The target was a helix-turn-helix (HTH) domain-containing protein from Eubacteriales, and the sequence used may represent only one of its domains.

Target sequence: MTICRWFWMWQTADELLAGVEHTETKAEQAEKLILDLLADGKQMLSADIDKAAAQRGISARTVRTAKQSLGNKLISERSGTQWLLSLKTE

The binder was a 113-residue nanobody (VHH), numbered sequentially along its chain.

Starting sequence: QVQLQESGGGLVQAGGSLRLSCAASGNILGGNMAGWYRQAPGKEREFVAAIRSDGKTDYADSVKGRFTISRDNAKNTVYLQMNSLKPEDTAVYYCASNFPDYWGQGTQVTVSS

Structure prediction before any mutation:
Amino acid sequence: MTICRWFWMWQTADELLAGVEHTETKAEQAEKLILDLLADGKQMLSADIDKAAAQRGISARTVRTAKQSLGNKLISERSGTQWLLSLKTE
Amino acid sequence: QVQLQESGGGLVQAGGSLRLSCAASGNILGGNMAGWYRQAPGKEREFVAAIRSDGKTDYADSVKGRFTISRDNAKNTVYLQMNSLKPEDTAVYYCASNFPDYWGQGTQVTVSS
């Protein structure tokens, strides 16, 4: 029992540190991309954000996760059936 | 992730009312908005109503004054109150969330004349 607990804890910590220190995940890349695209009060259609991400090899599923992680930092305004996204000030 | 389940659809006479509910198994406002779309047979899906996390609402012109979107954050649920229903409102109504990246399975609304 004790050996299994130590083994799992050691493995988990090592995996997390290696992943965080050296390689950005696709989800992290998508979050940074959205923040960069919407920097300085810019607005973009949600679909155009998806397109920009796809050009960088970031899937629509990954972009959806990033939009959700940003949460209330994203402000939306309707444009027809689509939405213009921007970053919340303050 | 968000999973969305619509309810409250059915058959109603013109001039009647229905209330649709959308229950979520995650943060319904995970991207700042949730809303309703509809699709009639042979037509493209169209926007109906949306509500933002700050409570601001938006409506398609065809439903303004008749439909009201609201939410209950404690229940993680979004509602669409539909009054003065017309046969033209007949469609499958979809709940959607996150700009809108997450979709429910749809609930049928049929308005008879």

The site on the target spanned helices (S46, D50, R61, R64, T65, K67, Q68), strands (L74, S76, R78, Q82, W83, L85) and loops (G71, N72, G80, T81). All structures and changes in binding described here were predicted by computation, and none was observed experimentally. At each step, a script changed the parent sequence, meaning the best design so far, and the variant was compared with that parent.

## Step 1: N98D

N98D replaced an amide in the binder's CDR3 with a carboxylate of similar shape. The starting design could not be placed reliably on the target, so N98 had no assignable contacts. The change was computed to be unfavorable and was discarded. The variant could not be placed either, which left the result without a structural explanation.

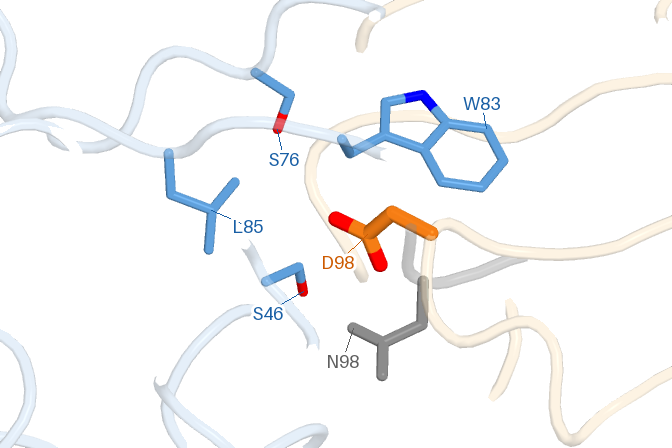
N98D near target S46, S76, W83 and L85, with the old binder laid onto the new pose and the old side chain in gray, the new one in orange and target residues in blue. In every panel, a dashed line is a polar contact in that particular model; the text goes by what most predictions agree on, which may be fewer bonds.

## Step 2: N32L

In CDR1, N32L exchanged a polar residue with no established partner for a hydrophobic one. The prediction was unfavorable, and N32 stayed. Leucine gave up the amide's capacity for hydrogen bonding, but with the binding mode still uncertain, no particular lost bond could be blamed.

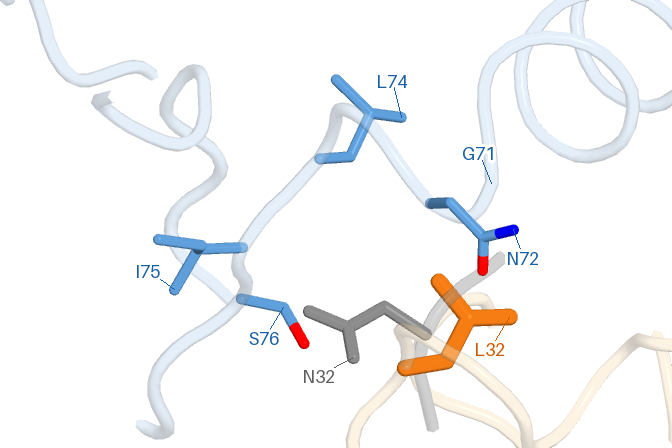
N32L with target G71, N72, L74, I75 and S76.

## Step 3: A50P

A50P put proline at the start of CDR2, in place of an alanine whose contacts were unknown. This was computed to be unfavorable, and the position of the binder remained unresolved. Proline restricts the backbone and lacks an amide hydrogen, which may have suited this part of the fold poorly.

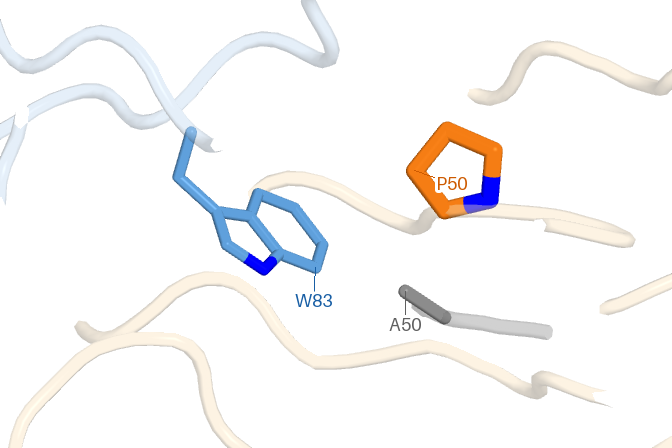
A50P beside target W83.

## Step 4: N32W+F99H

N32W+F99H placed a large aromatic ring in CDR1 and a smaller, more polar ring in CDR3. Neither original residue had a known partner. The modelled interface deteriorated, and the pair was dropped. No dependable pose emerged, and the effects of the two changes could not be separated.

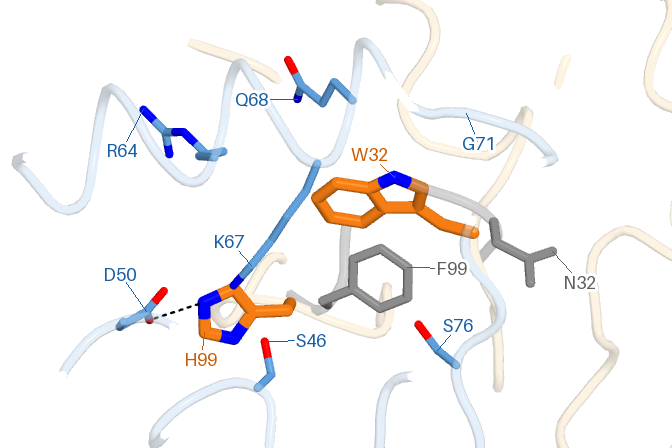
N32W+F99H with target S46, D50, R64, K67, Q68, G71 and S76.

## Step 5: L29Y+Y102A

L29Y+Y102A added an aromatic ring to CDR1 and removed one from CDR3, both at positions with undefined contacts. Together they were computed to be unfavorable and were not kept. The variant's placement was also uncertain, so either change could have been responsible.

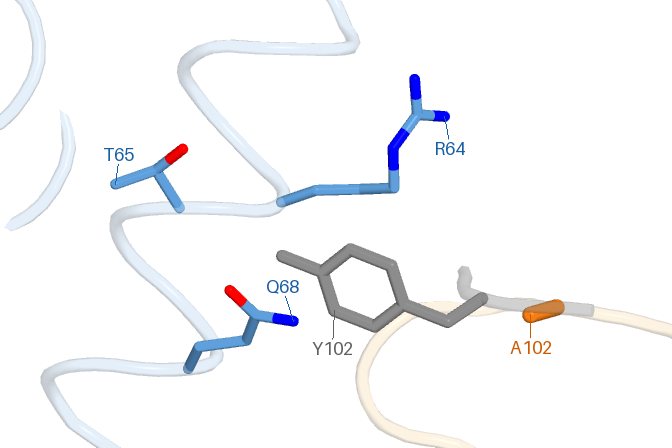
Y102A with target R64, T65 and Q68.

## Step 6: A50Y

A50Y enlarged the binder's A50, still without a known partner, from a methyl group to a phenol. The computed effect was unfavorable, and no trustworthy pose resulted. Since proline had also fared worse, the position may have preferred a small residue that left the backbone unconstrained.

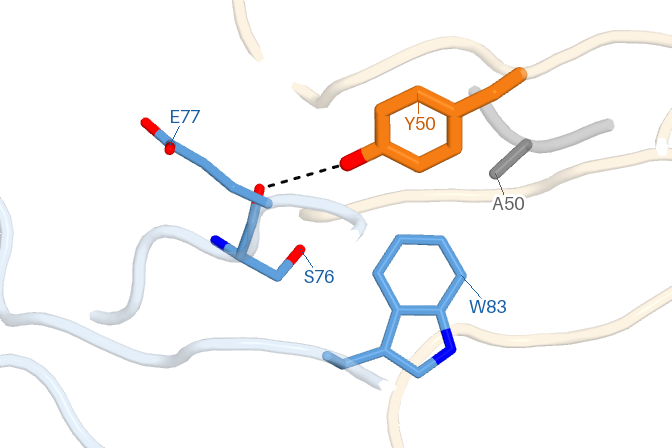
A50Y with target S76, E77 and W83.

## Step 7: D58N

D58N neutralized an acidic CDR2 residue while preserving its shape. What D58 touched in the parent was unknown. The change was computed to be unfavorable, so aspartate was retained. Loss of the charge was a plausible cause, although neither model was reliable enough to identify a partner for it.

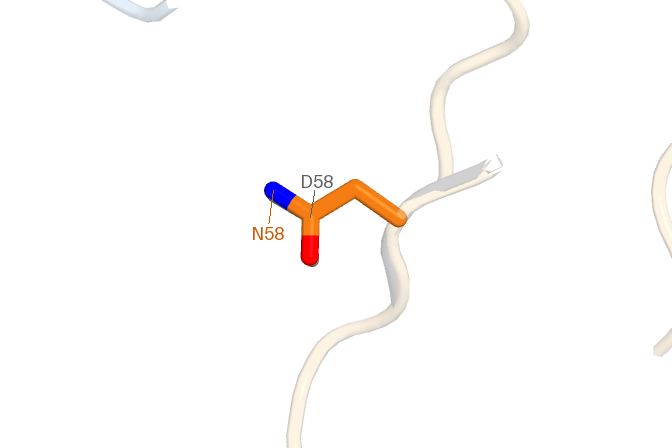
D58N, with the old binder laid onto the new pose and no target residue near enough to be drawn.

## Step 8: G30D

G30D gave a charged side chain to a CDR1 glycine that had no assigned contacts. The variant was predicted to be less favorable than the parent and again lacked a settled pose. Glycine permits backbone angles that other residues disfavor, so the cost may have arisen within the loop itself.

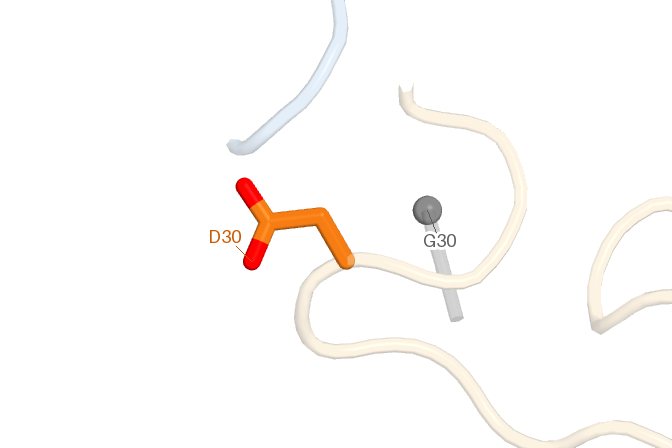
G30D, with the old binder laid onto the new pose and no target residue within drawing range.

## Step 9: M33L

Also in CDR1, M33L swapped a flexible, unbranched hydrophobic side chain for a branched one. No contacts had been established for M33. The modelled interface deteriorated, and methionine was kept. The variant's orientation on the target was too uncertain to explain why.

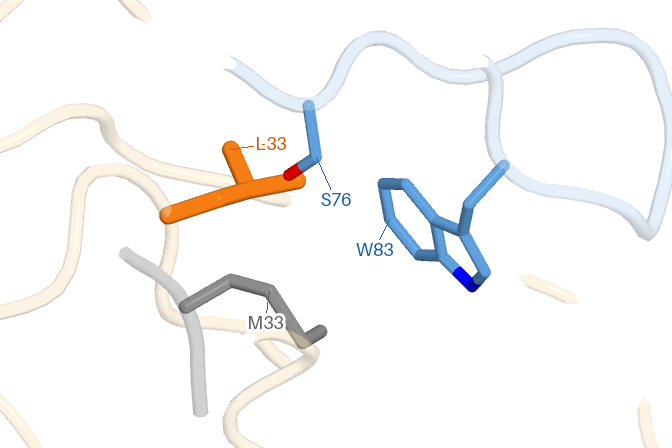
M33L with target S76 and W83.

## Step 10: F99Y

F99Y added a hydroxyl group to a CDR3 ring whose surroundings were still undefined. The addition was computed to be unfavorable and yielded no credible pose. Tyrosine, like the histidine tried earlier in a pair, is more polar than phenylalanine, which tentatively suggested a preference for a nonpolar ring.

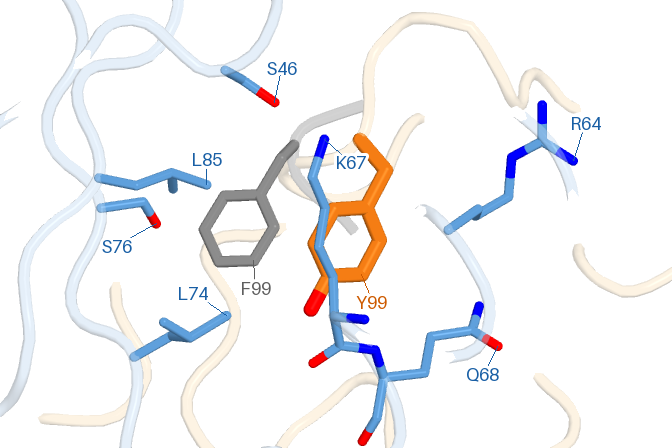
F99Y with target S46, R64, K67, Q68, L74, S76 and L85.

## Step 11: F99Y+D101L

F99Y+D101L combined the same hydroxyl with replacement of a CDR3 acid by leucine. Neither parent residue had assignable contacts. The combination was computed to be unfavorable, leaving the parent sequence unchanged and the binding mode unresolved. Because F99Y had been unfavorable alone, little could be concluded about D101L.

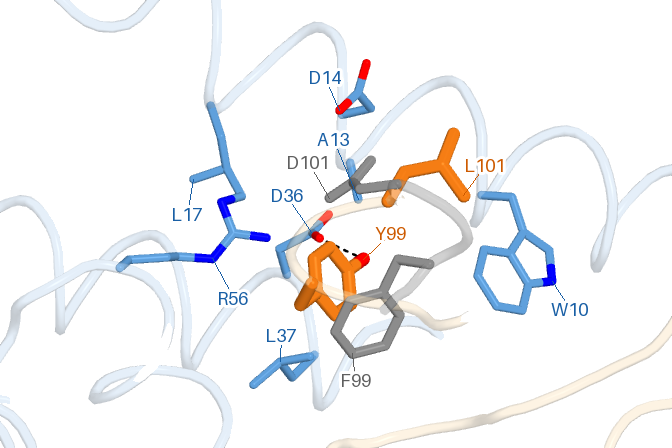
F99Y+D101L near target W10, A13, D14, L17, D36, L37 and R56, with the old binder laid onto the new pose.

## Step 12: D58A

D58A removed the carboxylate altogether from a CDR2 position that still had no defined partner. The prediction was unfavorable, and this variant could not be positioned reliably either. Asparagine and alanine differ in size and polarity but are both neutral, so their shared outcome pointed to a role for the negative charge.

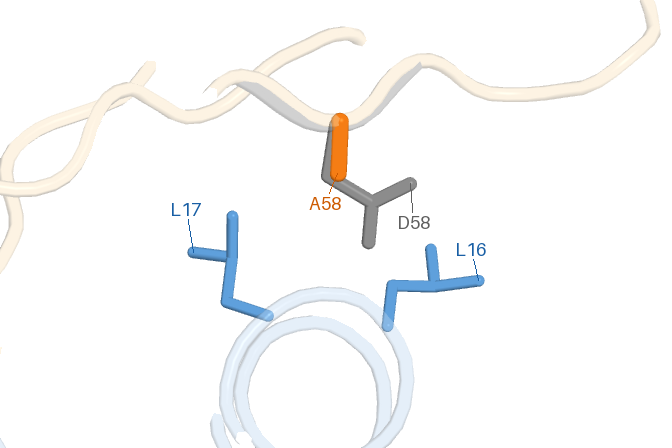
D58A near target L16 and L17, with the old binder laid onto the new pose.

## Step 13: R52Q

R52Q replaced a long, positively charged CDR2 side chain, which had no known contacts, with a shorter, neutral amide. The modelled interface improved, and the variant became the parent sequence.

The binder now adopted a credible pose, with Q52 lightly touching target S76 and W83. Such marginal contacts seemed insufficient to explain the gain, and removal of the arginine may have mattered more. The site carried several basic residues, including R64, K67 and R78, so an arginine on the binder could have been repelled, or simply too bulky beside W83.

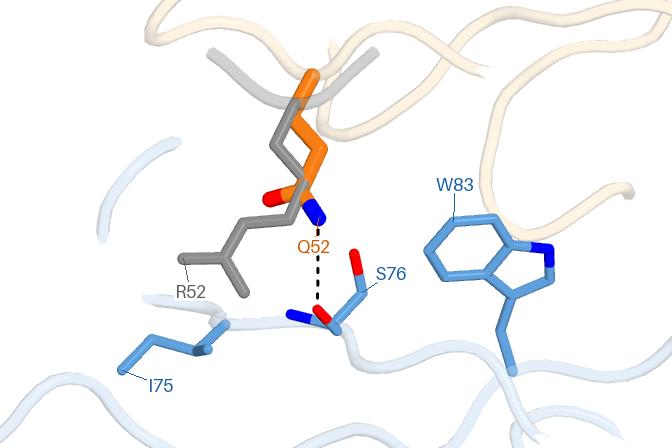
R52Q with target I75, S76 and W83.

## Step 14: P100D+D101L

P100D+D101L moved the negative charge in CDR3 back by one position and left a leucine in its place. In the parent, P100 only grazed target T81 and W83. D101 formed a salt bridge with target K67 and packed against R64, but also lay close to the like charge of target D50.

The pair was computed to be strongly unfavorable and was discarded. The binder no longer had a reliable pose. Leucine could not maintain the salt bridge, and an aspartate at the neighboring position apparently did not compensate, although harm from P100D itself could not be excluded.

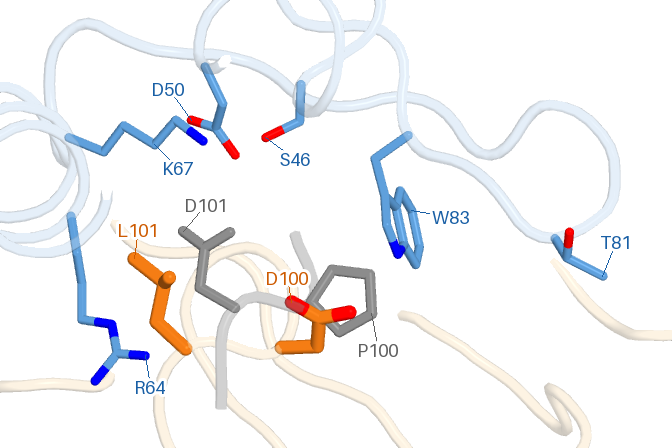
P100D+D101L with target S46, D50, R64, K67, T81 and W83.

## Step 15: L29D+P100N

L29D+P100N introduced an acid into CDR1 and an amide into CDR3. L29 made no persistent contact with the target, and P100 just brushed target T81 and W83. This pair was computed to be favorable, and both changes were carried forward.

N100 formed a hydrogen bond to the backbone of target T81, while the binder's framework residue Y37 lost its own bond to that backbone. D29, like the leucine before it, had no steady partner. The gain may have come from the new hydrogen bond, from a CDR3 freed of proline, or from added negative charge facing a basic site. Neither change was tested alone, so neither could be credited.

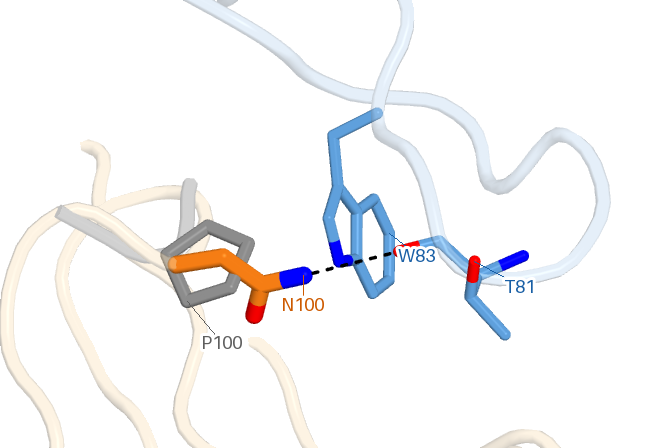
P100N with target T81 and W83.

## Step 16: D101N

D101N removed a CDR3 charge with almost no change in shape. In the parent, D101 retained its salt bridge to target K67 and its proximity to D50, and it both packed against R64 and bonded to it through the binder's backbone.

The modelled interface deteriorated sharply, and D101 was kept. No dependable pose remained. Asparagine should have relieved any repulsion from target D50 and could still have offered the same backbone, so the attraction to K67 probably outweighed that repulsion. This reading also fitted both earlier variants containing D101L.

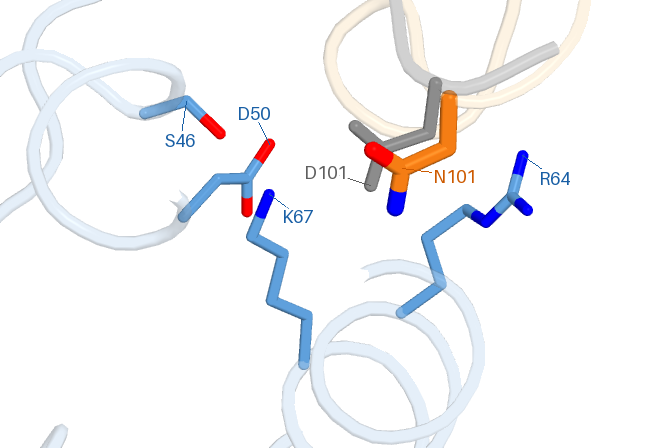
D101N with target S46, D50, R64 and K67, with the variant laid onto the earlier design's pose.

## Step 17: G31I

G31I placed a branched hydrophobic side chain in CDR1, where the backbone of G31 had formed a hydrogen bond with target N72. The change was computed to be favorable and was adopted.

I31 packed against target Q68, and the bond to N72 disappeared. Elsewhere, the binder's D29 backbone gained a hydrogen bond to Q68, Q52 gained one to S76, and Q1 came to rest against R61, while the D101 backbone lost its bond to R64. Isoleucine probably supplied packing that glycine could not, and the scattered changes suggested that the whole binder had settled slightly differently.

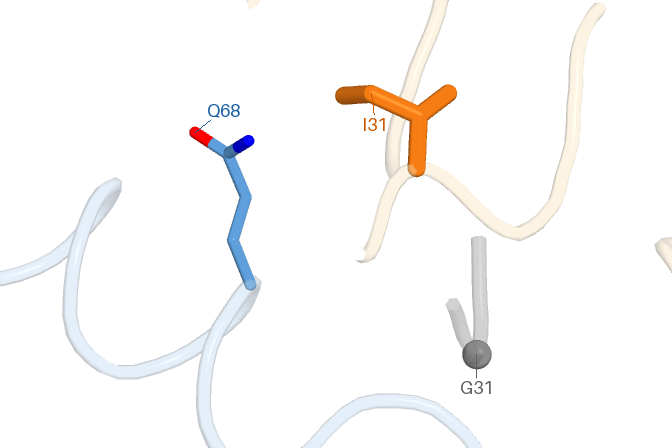
G31I beside target Q68, with the old binder laid onto the new pose.

## Resulting design and preferences of the target

The best design overall carried L29D+G31I+R52Q+P100N. It was computed to be far more favorable than the starting design, although its modelled interface was only moderately certain.

Final sequence: QVQLQESGGGLVQAGGSLRLSCAASGNIDGINMAGWYRQAPGKEREFVAAIQSDGKTDYADSVKGRFTISRDNAKNTVYLQMNSLKPEDTAVYYCASNFNDYWGQGTQVTVSS

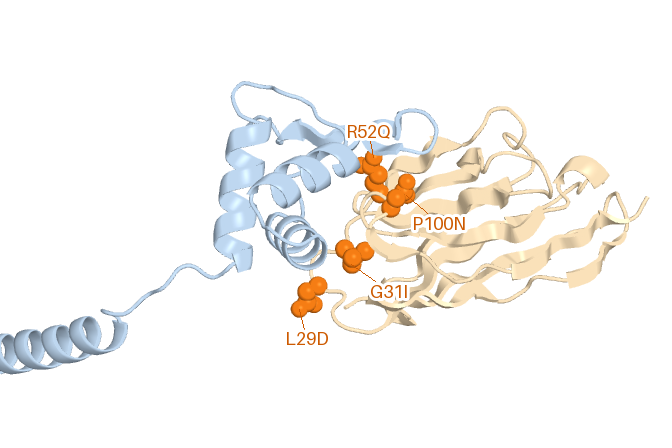
The whole final complex, with the target in pale blue, the binder in pale orange and the side chains that differ from the start as orange spheres.

The predictions favored a nonpolar center, in which binder F99 packed against target K67, L74, S76, W83 and L85. Target W83 also met binder M33 and A50 and formed a hydrogen bond with Y37, which lay against T81. An unmodified phenyl ring at 99, a flexible methionine at 33 and a small alanine at 50 were preferred to the alternatives tried.

Around this center, the predictions favored acids facing the target's basic residues. The clearest case was binder D101, paired with K67. Binder D58 formed a salt bridge with R78, against which F47 also packed.

Neutral polar groups suited the remaining edges. Binder Q52 bonded to the side chain and backbone of target S76, N100 to the backbone of T81, and N32 to the backbone of G71. Target Q68 gathered hydrogen bonds from Y102 and the backbones of N27 and D29, along with hydrophobic packing from I31, while Y102 also lay against R64.

The predictions argued most firmly against neutralizing D101, and also against arginine at 52. They further disfavored losing the charge at 58, hydrophobic residues at 32, more polar rings at 99, proline or tyrosine at 50, leucine at 33, and aspartate at 30 or 98. These latter preferences were less secure, because they came from designs that could not be placed reliably on the target.